# Redesigning a minibinder for an HxlR-family regulator

The target is a bacterial transcriptional regulator of the HxlR family, and the binder is an 86-residue helical miniprotein.

Target sequence: MYERKIPINPDCGIEITMNVIGGKWKPWLINRIREGNHRPMDLQRAIPIATKRVLTQQLNELENMGVVYKIVYPVIPAKVEYFLTNLGESLLPIIDLMDEWGNNHRNLFE

Starting design: MSIEEEMEVLREILELYSEGMEEIEAGWARFGDRALKLLRKAGASEKALERFTAAANKAYAAYMDEVMDGEDAVNERLNELMALAQ

Folding the sequences together gives this model.
Amino acid sequence: MYERKIPINPDCGIEITMNVIGGKWKPWLINRIREGNHRPMDLQRAIPIATKRVLTQQLNELENMGVVYKIVYPVIPAKVEYFLTNLGESLLPIIDLMDEWGNNHRNLFE
Amino acid sequence: MSIEEEMEVLREILELYSEGMEEIEAGWARFGDRALKLLRKAGASEKALERFTAAANKAYAAYMDEVMDGEDAVNERLNELMALAQ
């Protein structure tokens, strides 16, 4: 008995990558952390169209995936800083290529 | 006021929320630094310093949460106007 033939699946590697960096703010957050913006307030200033609460939720998702880690300092007020893990740093060439491709094709999509 | 004019005002208000939160953080840092120095000078135990720090951070978090509720409401209105302007 034959089951319905399943077509060849799309590239699973691309799907995995999109599950990690998919969403509007995640590539921006990774890049801004690379640039030295480690505190939520600094990141919100660098991405002003998003609220601090939305960016914090995105940062929590990145932390859960192992892309970033945070350091919590026992000071007043409590200070939280985010940094790229080795996994997070490995995404930077991909993000850079995405940016380069977008810039090279502005005329078609702007 | 037009939709575009209201949207611009709301964007300015969001910038003021960000600036206000930065000022609150800076002021709370000065309070905490000075308070902890006074407590240490008076001989406060490490446990007393930890309890003070925890209480100060709890108050800060509660206050900032209220400020962010206001910011969220402004952002929600801005998003509604952006959808109407489509």
């Amino acid at each position: 008995m034959y089951e319905r033939k399943i077509p060849i699946n799309p590239d699973c590697g691309i799907e995995i990558t999109m599950n990690v960096i998919g969403g509007k703010w995640k590539p921006w957050l990774i890049n801004r952390i690379r640039e030295g913006n480690h505190r939520p307030m600094d990141l919100q200033r660098a991405i002003p169209i998003a609220t601090k609460r939305v960016l914090t939720q995105q940062l929590n998702e990145l932390e859960n995936m192992g892309v970033v880690y945070k350091i919590v300092y026992p000071v007043i007020p409590a200070k939280v800083e985010y940094f790229l893990t080795n996994l997070g740093e490995s995404l930077l060439p991909i993000i850079d290529l995405m940016d380069e491709w977008g810039n090279n094709h502005r005329n078609l999509f702007e | 006021m037009s939709i575009e004019e209201e949207m611009e005002v709301l964007r300015e208000i969001l910038e003021l929320y960000s600036e206000g939160m930065e000022e609150i953080e800076a002021g709370w840092a000065r309070f905490g630094d000075r308070a902890l120095k006074l407590l240490r000078k008076a001989g406060a135990s490490e446990k007393a310093l930890e309890r003070f720090t925890a209480a100060a951070n709890k108050a800060y978090a509660a206050y900032m949460d209220e400020v962010m509720d206001g910011e969220d409401a402004v952002n929600e209105r801005l998003n509604e106007l952006m959808a109407l302007a489509q």

Every structure and outcome here is a computer prediction, untested by experiment.

At the start, binder W28, L36, F52, T53 and A56 surround I76 in a target loop. Binder W28 and Y60 lie against target P77, while binder N57 hydrogen-bonds to the loop's backbone. On the binder's first helix, S18 hydrogen-bonds to target Q44, and E22 and E25 form salt bridges with target R45 and R39. On its second, D65, D69 and D72 pair with target R53, and E71 and N75 rest against target T51.

Each variant is built from and compared with the current lead, initially the starting design.

## A29→E

What happens to binding in the A29→E variant?

It likely stays put. Alanine, on the first helix, only grazes target I76 and P77. Glutamate also brushes target K79 but forms no salt bridge, so its charge apparently adds little.

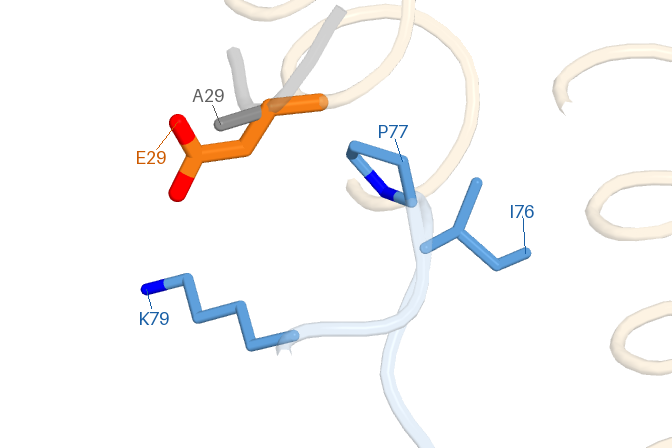
A29→E beside target I76, P77 and K79, with the old side chain gray, the new one orange and target residues blue. Throughout, dashed lines are the polar contacts of just the one model drawn; the text follows the consensus of the predictions, so the two can differ.

## Y60→K

Where does Y60→K stand relative to the current lead?

Behind it, by prediction. Tyrosine, on the second helix, covers target P77. With lysine the binder sits differently, and the new residue hydrogen-bonds to target N60 near the like-charged target K70. Losing the ring against proline may unseat the original arrangement.

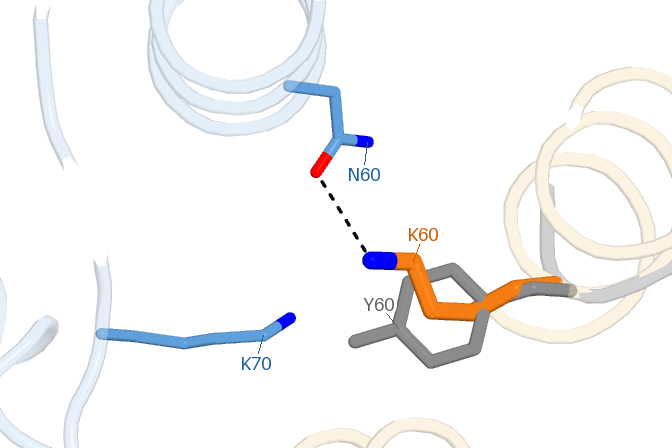
Y60→K near target N60 and K70, with the old binder laid onto the new pose.

## T53→V

If I order T53→V, should I expect better or worse binding?

Neither; it is predicted to be about the same. Valine matches threonine's shape and still meets target I76, suggesting the hydroxyl is dispensable. Binder S18 loses its hydrogen bond to target Q44 without evident cost.

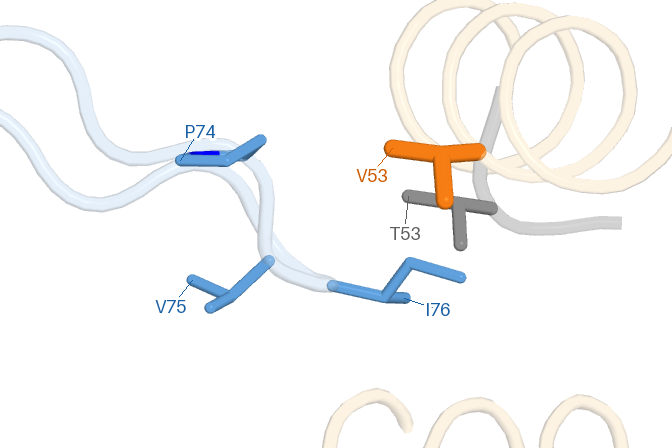
T53→V beside target P74, V75 and I76.

## W28→R, Y60→E and N75→Q

What happens to binding with W28→R, Y60→E and N75→Q together?

It likely falls sharply, and the binder cannot be placed reliably. Originally W28 meets target I76 and P77, Y60 meets target P77, and N75 meets target T51. Putting charges in place of aromatic rings around a nonpolar loop is a plausible cause, though the replacements cannot be separated.

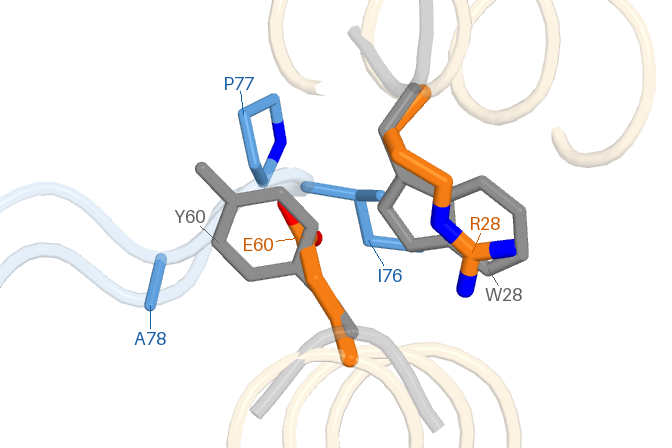
W28→R and Y60→E with target I76, P77 and A78.

## T53→I

How does T53→I compare with the current lead?

They are level in predicted binding. Isoleucine leans against target I76, as threonine and valine do. Any of these branched side chains seems adequate, with no reward for extra bulk.

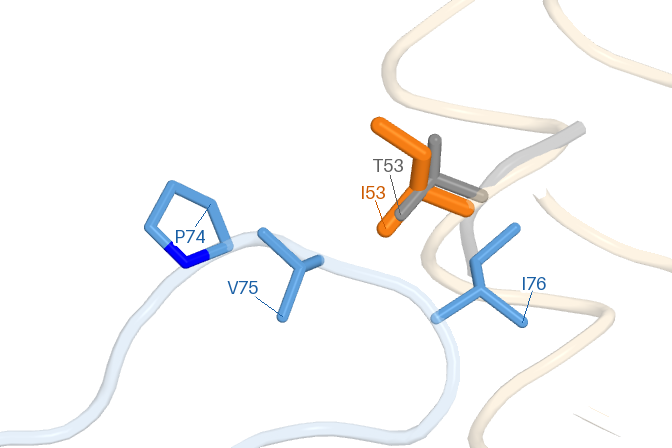
T53→I beside target P74, V75 and I76.

## E22→S and M64→F

Would a variant with E22→S and M64→F bind better or worse?

Worse; predicted binding drops. Serine gives up glutamate's salt bridge to target R45 and most of its contact with target M41. Phenylalanine reaches target K52, where methionine has no lasting contact. Binder N57 gains contact with target I76, while binder S18 releases target Q44. Either replacement could be responsible.

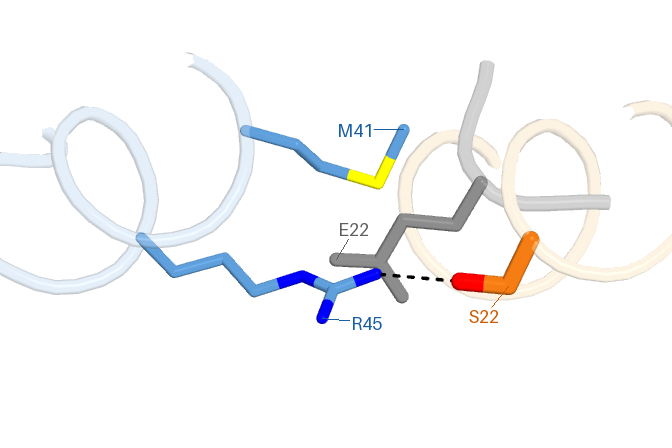
E22→S beside target M41 and R45.

## E25→D and D65→Y

What do E25→D and D65→Y do to binding?

It likely goes down. The shorter aspartate at 25 no longer pairs with target R39, and uncharged tyrosine at 65 loses the salt bridge to target R53. Binder S18 and E22 also let go of target Q44 and M41, respectively. The losses may add up, but none is isolated.

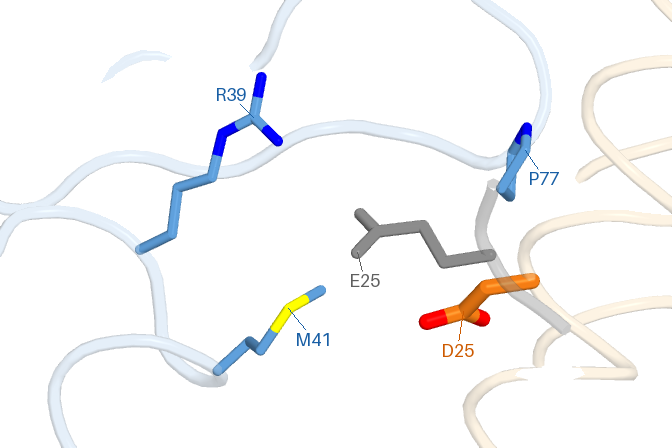
E25→D near target R39, M41 and P77.

## Y60→F

Where does Y60→F stand against the current lead?

Level with it, as modelled. Phenylalanine covers target P77 just as tyrosine does. Given the lysine result, the aromatic ring seems to matter more than the hydroxyl.

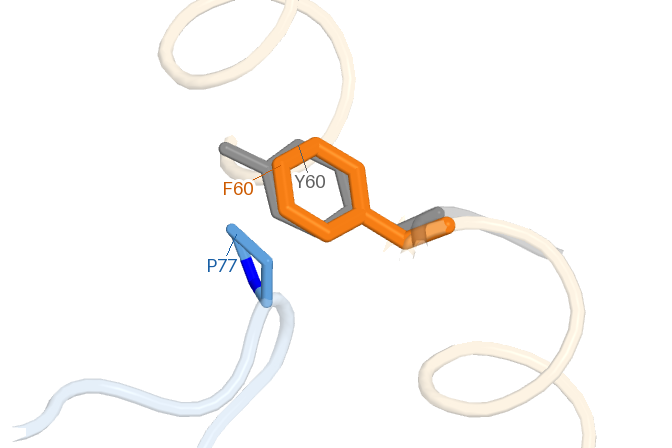
Y60→F against target P77.

## E22→A, A29→F and N57→S

I'm considering E22→A, A29→F and N57→S together; is binding better or worse?

Neither, according to the prediction. Alanine at 22 loses the salt bridge to target R45, and serine at 57 loses the hydrogen bonds to the backbone of target V75 and A78. Phenylalanine at 29, however, spreads across target R39, V75, I76, P77 and K79. Elsewhere, binder M21 and E71 gain contacts while S18 and W28 lose some. Gains may be offsetting losses.

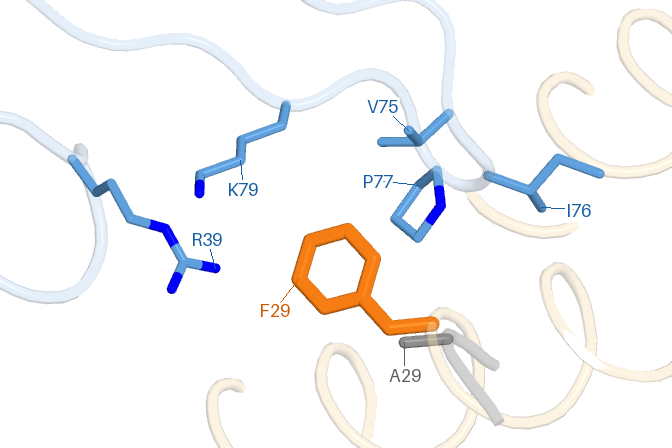
A29→F among target R39, V75, I76, P77 and K79.

## N57→I

What happens to binding with N57→I?

It likely weakens. Isoleucine touches target P74, V75, I76 and A78, but cannot supply asparagine's hydrogen bonds to the backbone of target V75 and A78. Nonpolar contact here seems a poor substitute, perhaps because it covers backbone groups without giving them a partner.

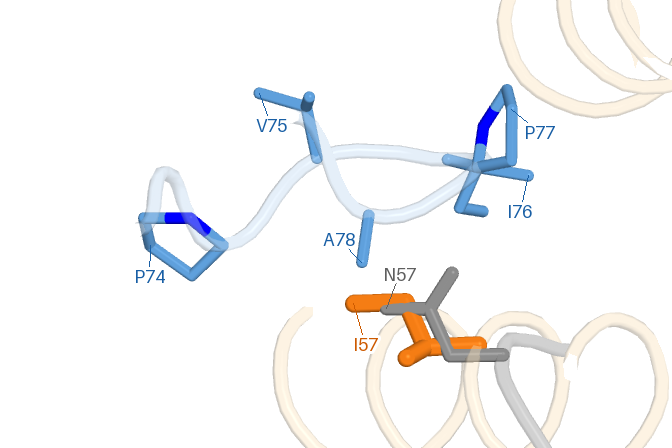
N57→I beside the target loop from P74 to A78.

## N75→A and N79→Q

Where do N75→A and N79→Q leave the design?

Ahead in predicted binding, so this variant becomes the current lead. Alanine at 75 keeps only a light touch on target T51 and brushes target I49. The longer glutamine at 79 reaches target I49, where asparagine has no stable contact. Binder L14 and E25 now meet target P48 and P77, respectively, and binder E71 hydrogen-bonds to target Q44. Together the replacements may let the second helix settle against this other target loop.

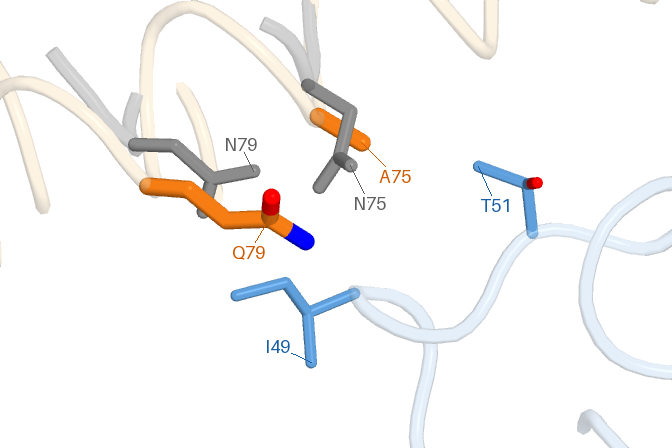
N75→A and N79→Q beside target I49 and T51.

## E76→D

Should I expect better or worse binding from E76→D?

Neither; the prediction is about the same. Neither acid holds a persistent contact with the target, so shortening this second-helix side chain probably matters little. Binder S18 again loses its bond to target Q44.

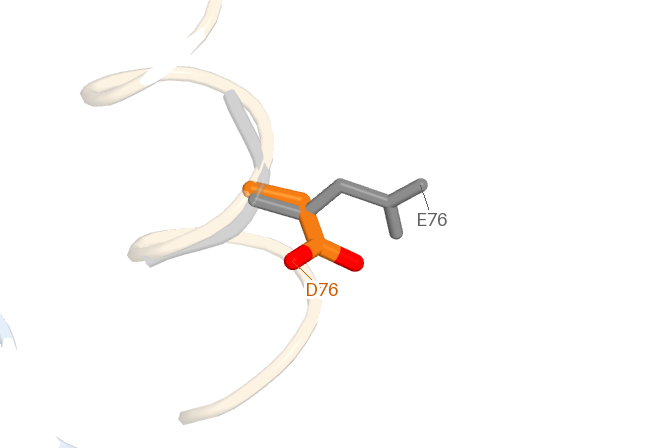
E76→D, with no target residue close enough to be drawn.

## D72→P

How does binding respond to D72→P?

It likely goes down. Aspartate hydrogen-bonds to target T51 and forms a salt bridge with target R53, whereas proline only rests against that threonine. Proline also lacks the backbone NH that a helix relies on, so local distortion may contribute. Binder S18, E22 and D65 lose contacts, while M21 and Q79 gain some.

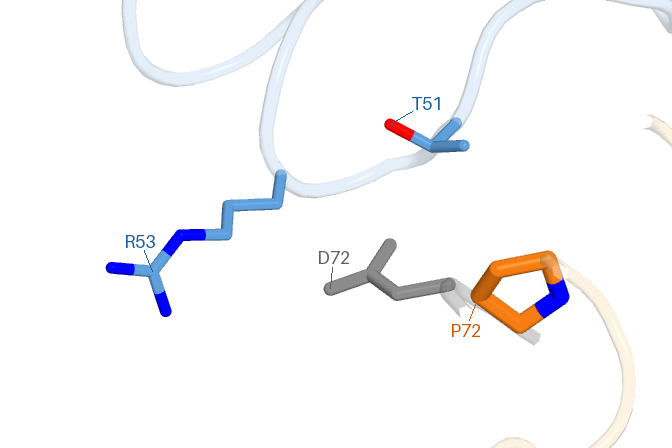
D72→P beside target T51 and R53.

## E71→Y

How does E71→Y measure up against the current lead?

It comes out ahead in the prediction and becomes the new lead. Glutamate hydrogen-bonds to target Q44 and touches target T51. Tyrosine keeps a bond to that glutamine, lies against it, and also bonds to the backbone of target P48. A ring with a polar tip seems well suited to this spot. Binder E15 and S18 newly engage target R45, although binder L14, S18 and E25 shed other contacts.

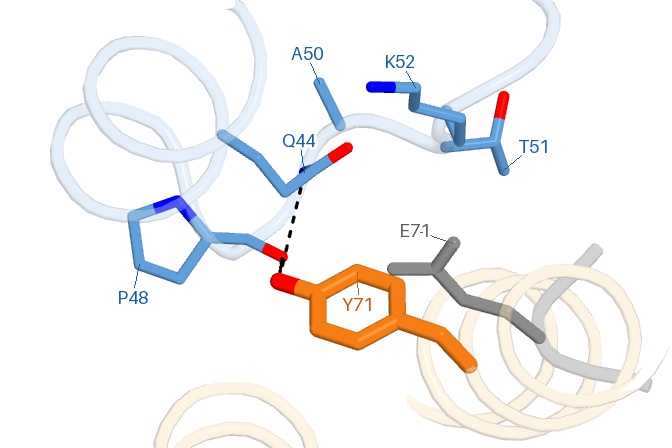
E71→Y among target Q44, P48, A50, T51 and K52.

## G32→L, D72→N and Q79→N

If I order G32→L, D72→N and Q79→N together, is binding better or worse?

Far worse by prediction, with no dependable placement of the binder. In the lead, G32 skims target I76, D72 pairs with target R53 and bonds to the backbone of target K52 and R53, and Q79 bonds to the backbone of target I49. Leucine may crowd the loop, while the asparagines remove charge at 72 and reach at 79. Their separate effects are unknown.

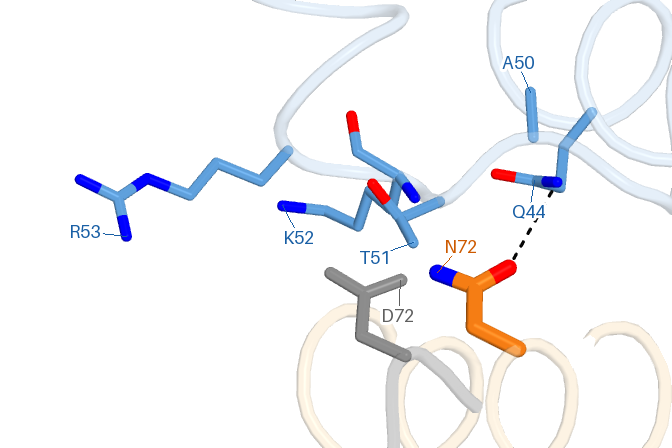
D72→N with target Q44, A50, T51, K52 and R53.

## V9→I, A29→E and V67→F

What happens to binding with V9→I, A29→E and V67→F?

It likely goes up, and this variant takes over as the current lead. Positions 9 and 67 have no sustained target contact before or after, and 29 still only grazes target I76 and P77. Binder D65 gains a salt bridge with target K52, but the replaced residues' own contacts do not explain the result. A29→E alone was neutral earlier, so the larger nonpolar side chains may act through the binder's internal packing.

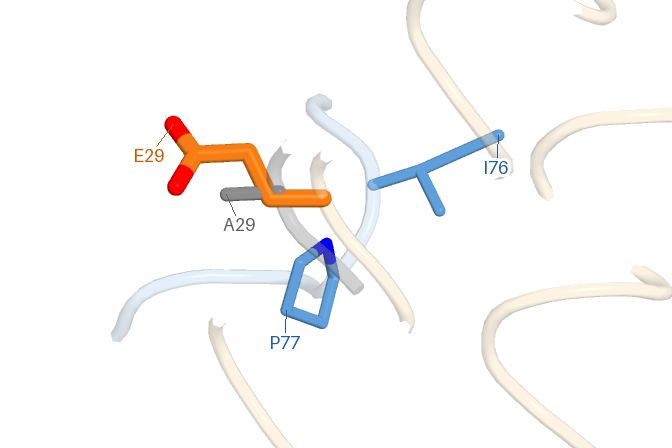
A29→E beside target I76 and P77.

## E25→R

Where does E25→R stand relative to the current lead?

Level in predicted binding, so the lead is unchanged. Arginine trades the salt bridge with target R39 for a close like charge, yet keeps glutamate's contact with target M41 and P77. Binder E22 and E76 also lose salt bridges, to target R45 and R53. Since the variant with the shorter aspartate fared worse, reach may matter more than charge here, though that variant also carried D65→Y.

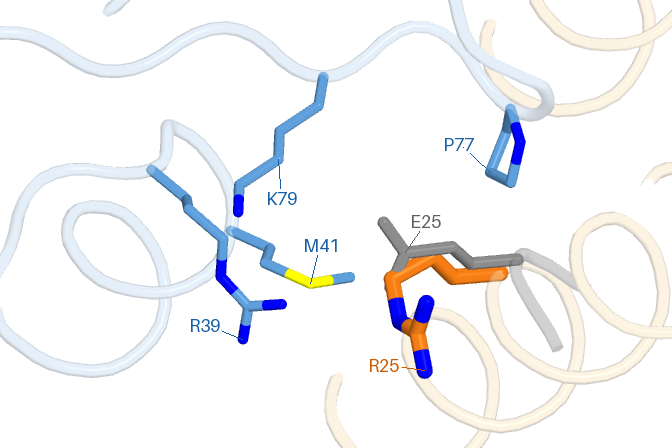
E25→R near target R39, M41, P77 and K79.

## The final design and what the target wants

The best design carries V9→I, A29→E, V67→F, E71→Y, N75→A and N79→Q. It is predicted to bind far better than the start, with a confidently modelled interface.

Final design: MSIEEEMEILREILELYSEGMEEIEAGWERFGDRALKLLRKAGASEKALERFTAAANKAYAAYMDEFMDGYDAVAERLQELMALAQ

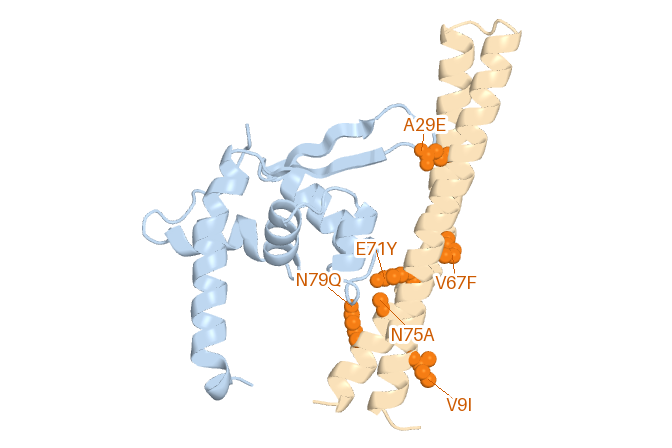
The final complex, with the target pale blue, the binder pale orange and side chains that differ from the start as orange spheres.

The predictions favor a largely nonpolar cradle for target I76 and P77, formed by binder W28, L36, F52, A56, a branched residue at 53 and an aromatic ring at 60. Binder N57 adds hydrogen bonds to that loop's backbone.

Around target Q44 to R53, they favor binder tyrosine at 71, aspartate at 72, and alanine at 75 paired with glutamine at 79. Binder L78 and M82 help cover target I49. Binder acids at 15, 22, 25, 65 and 76 meet the target's basic residues, though several of these salt bridges appear dispensable.

The predictions argue against charge at binder position 60, isoleucine at 57 and proline at 72. Charge at 28, bulk at 32 and asparagine at 72 also deserve caution, although each appears only alongside other replacements.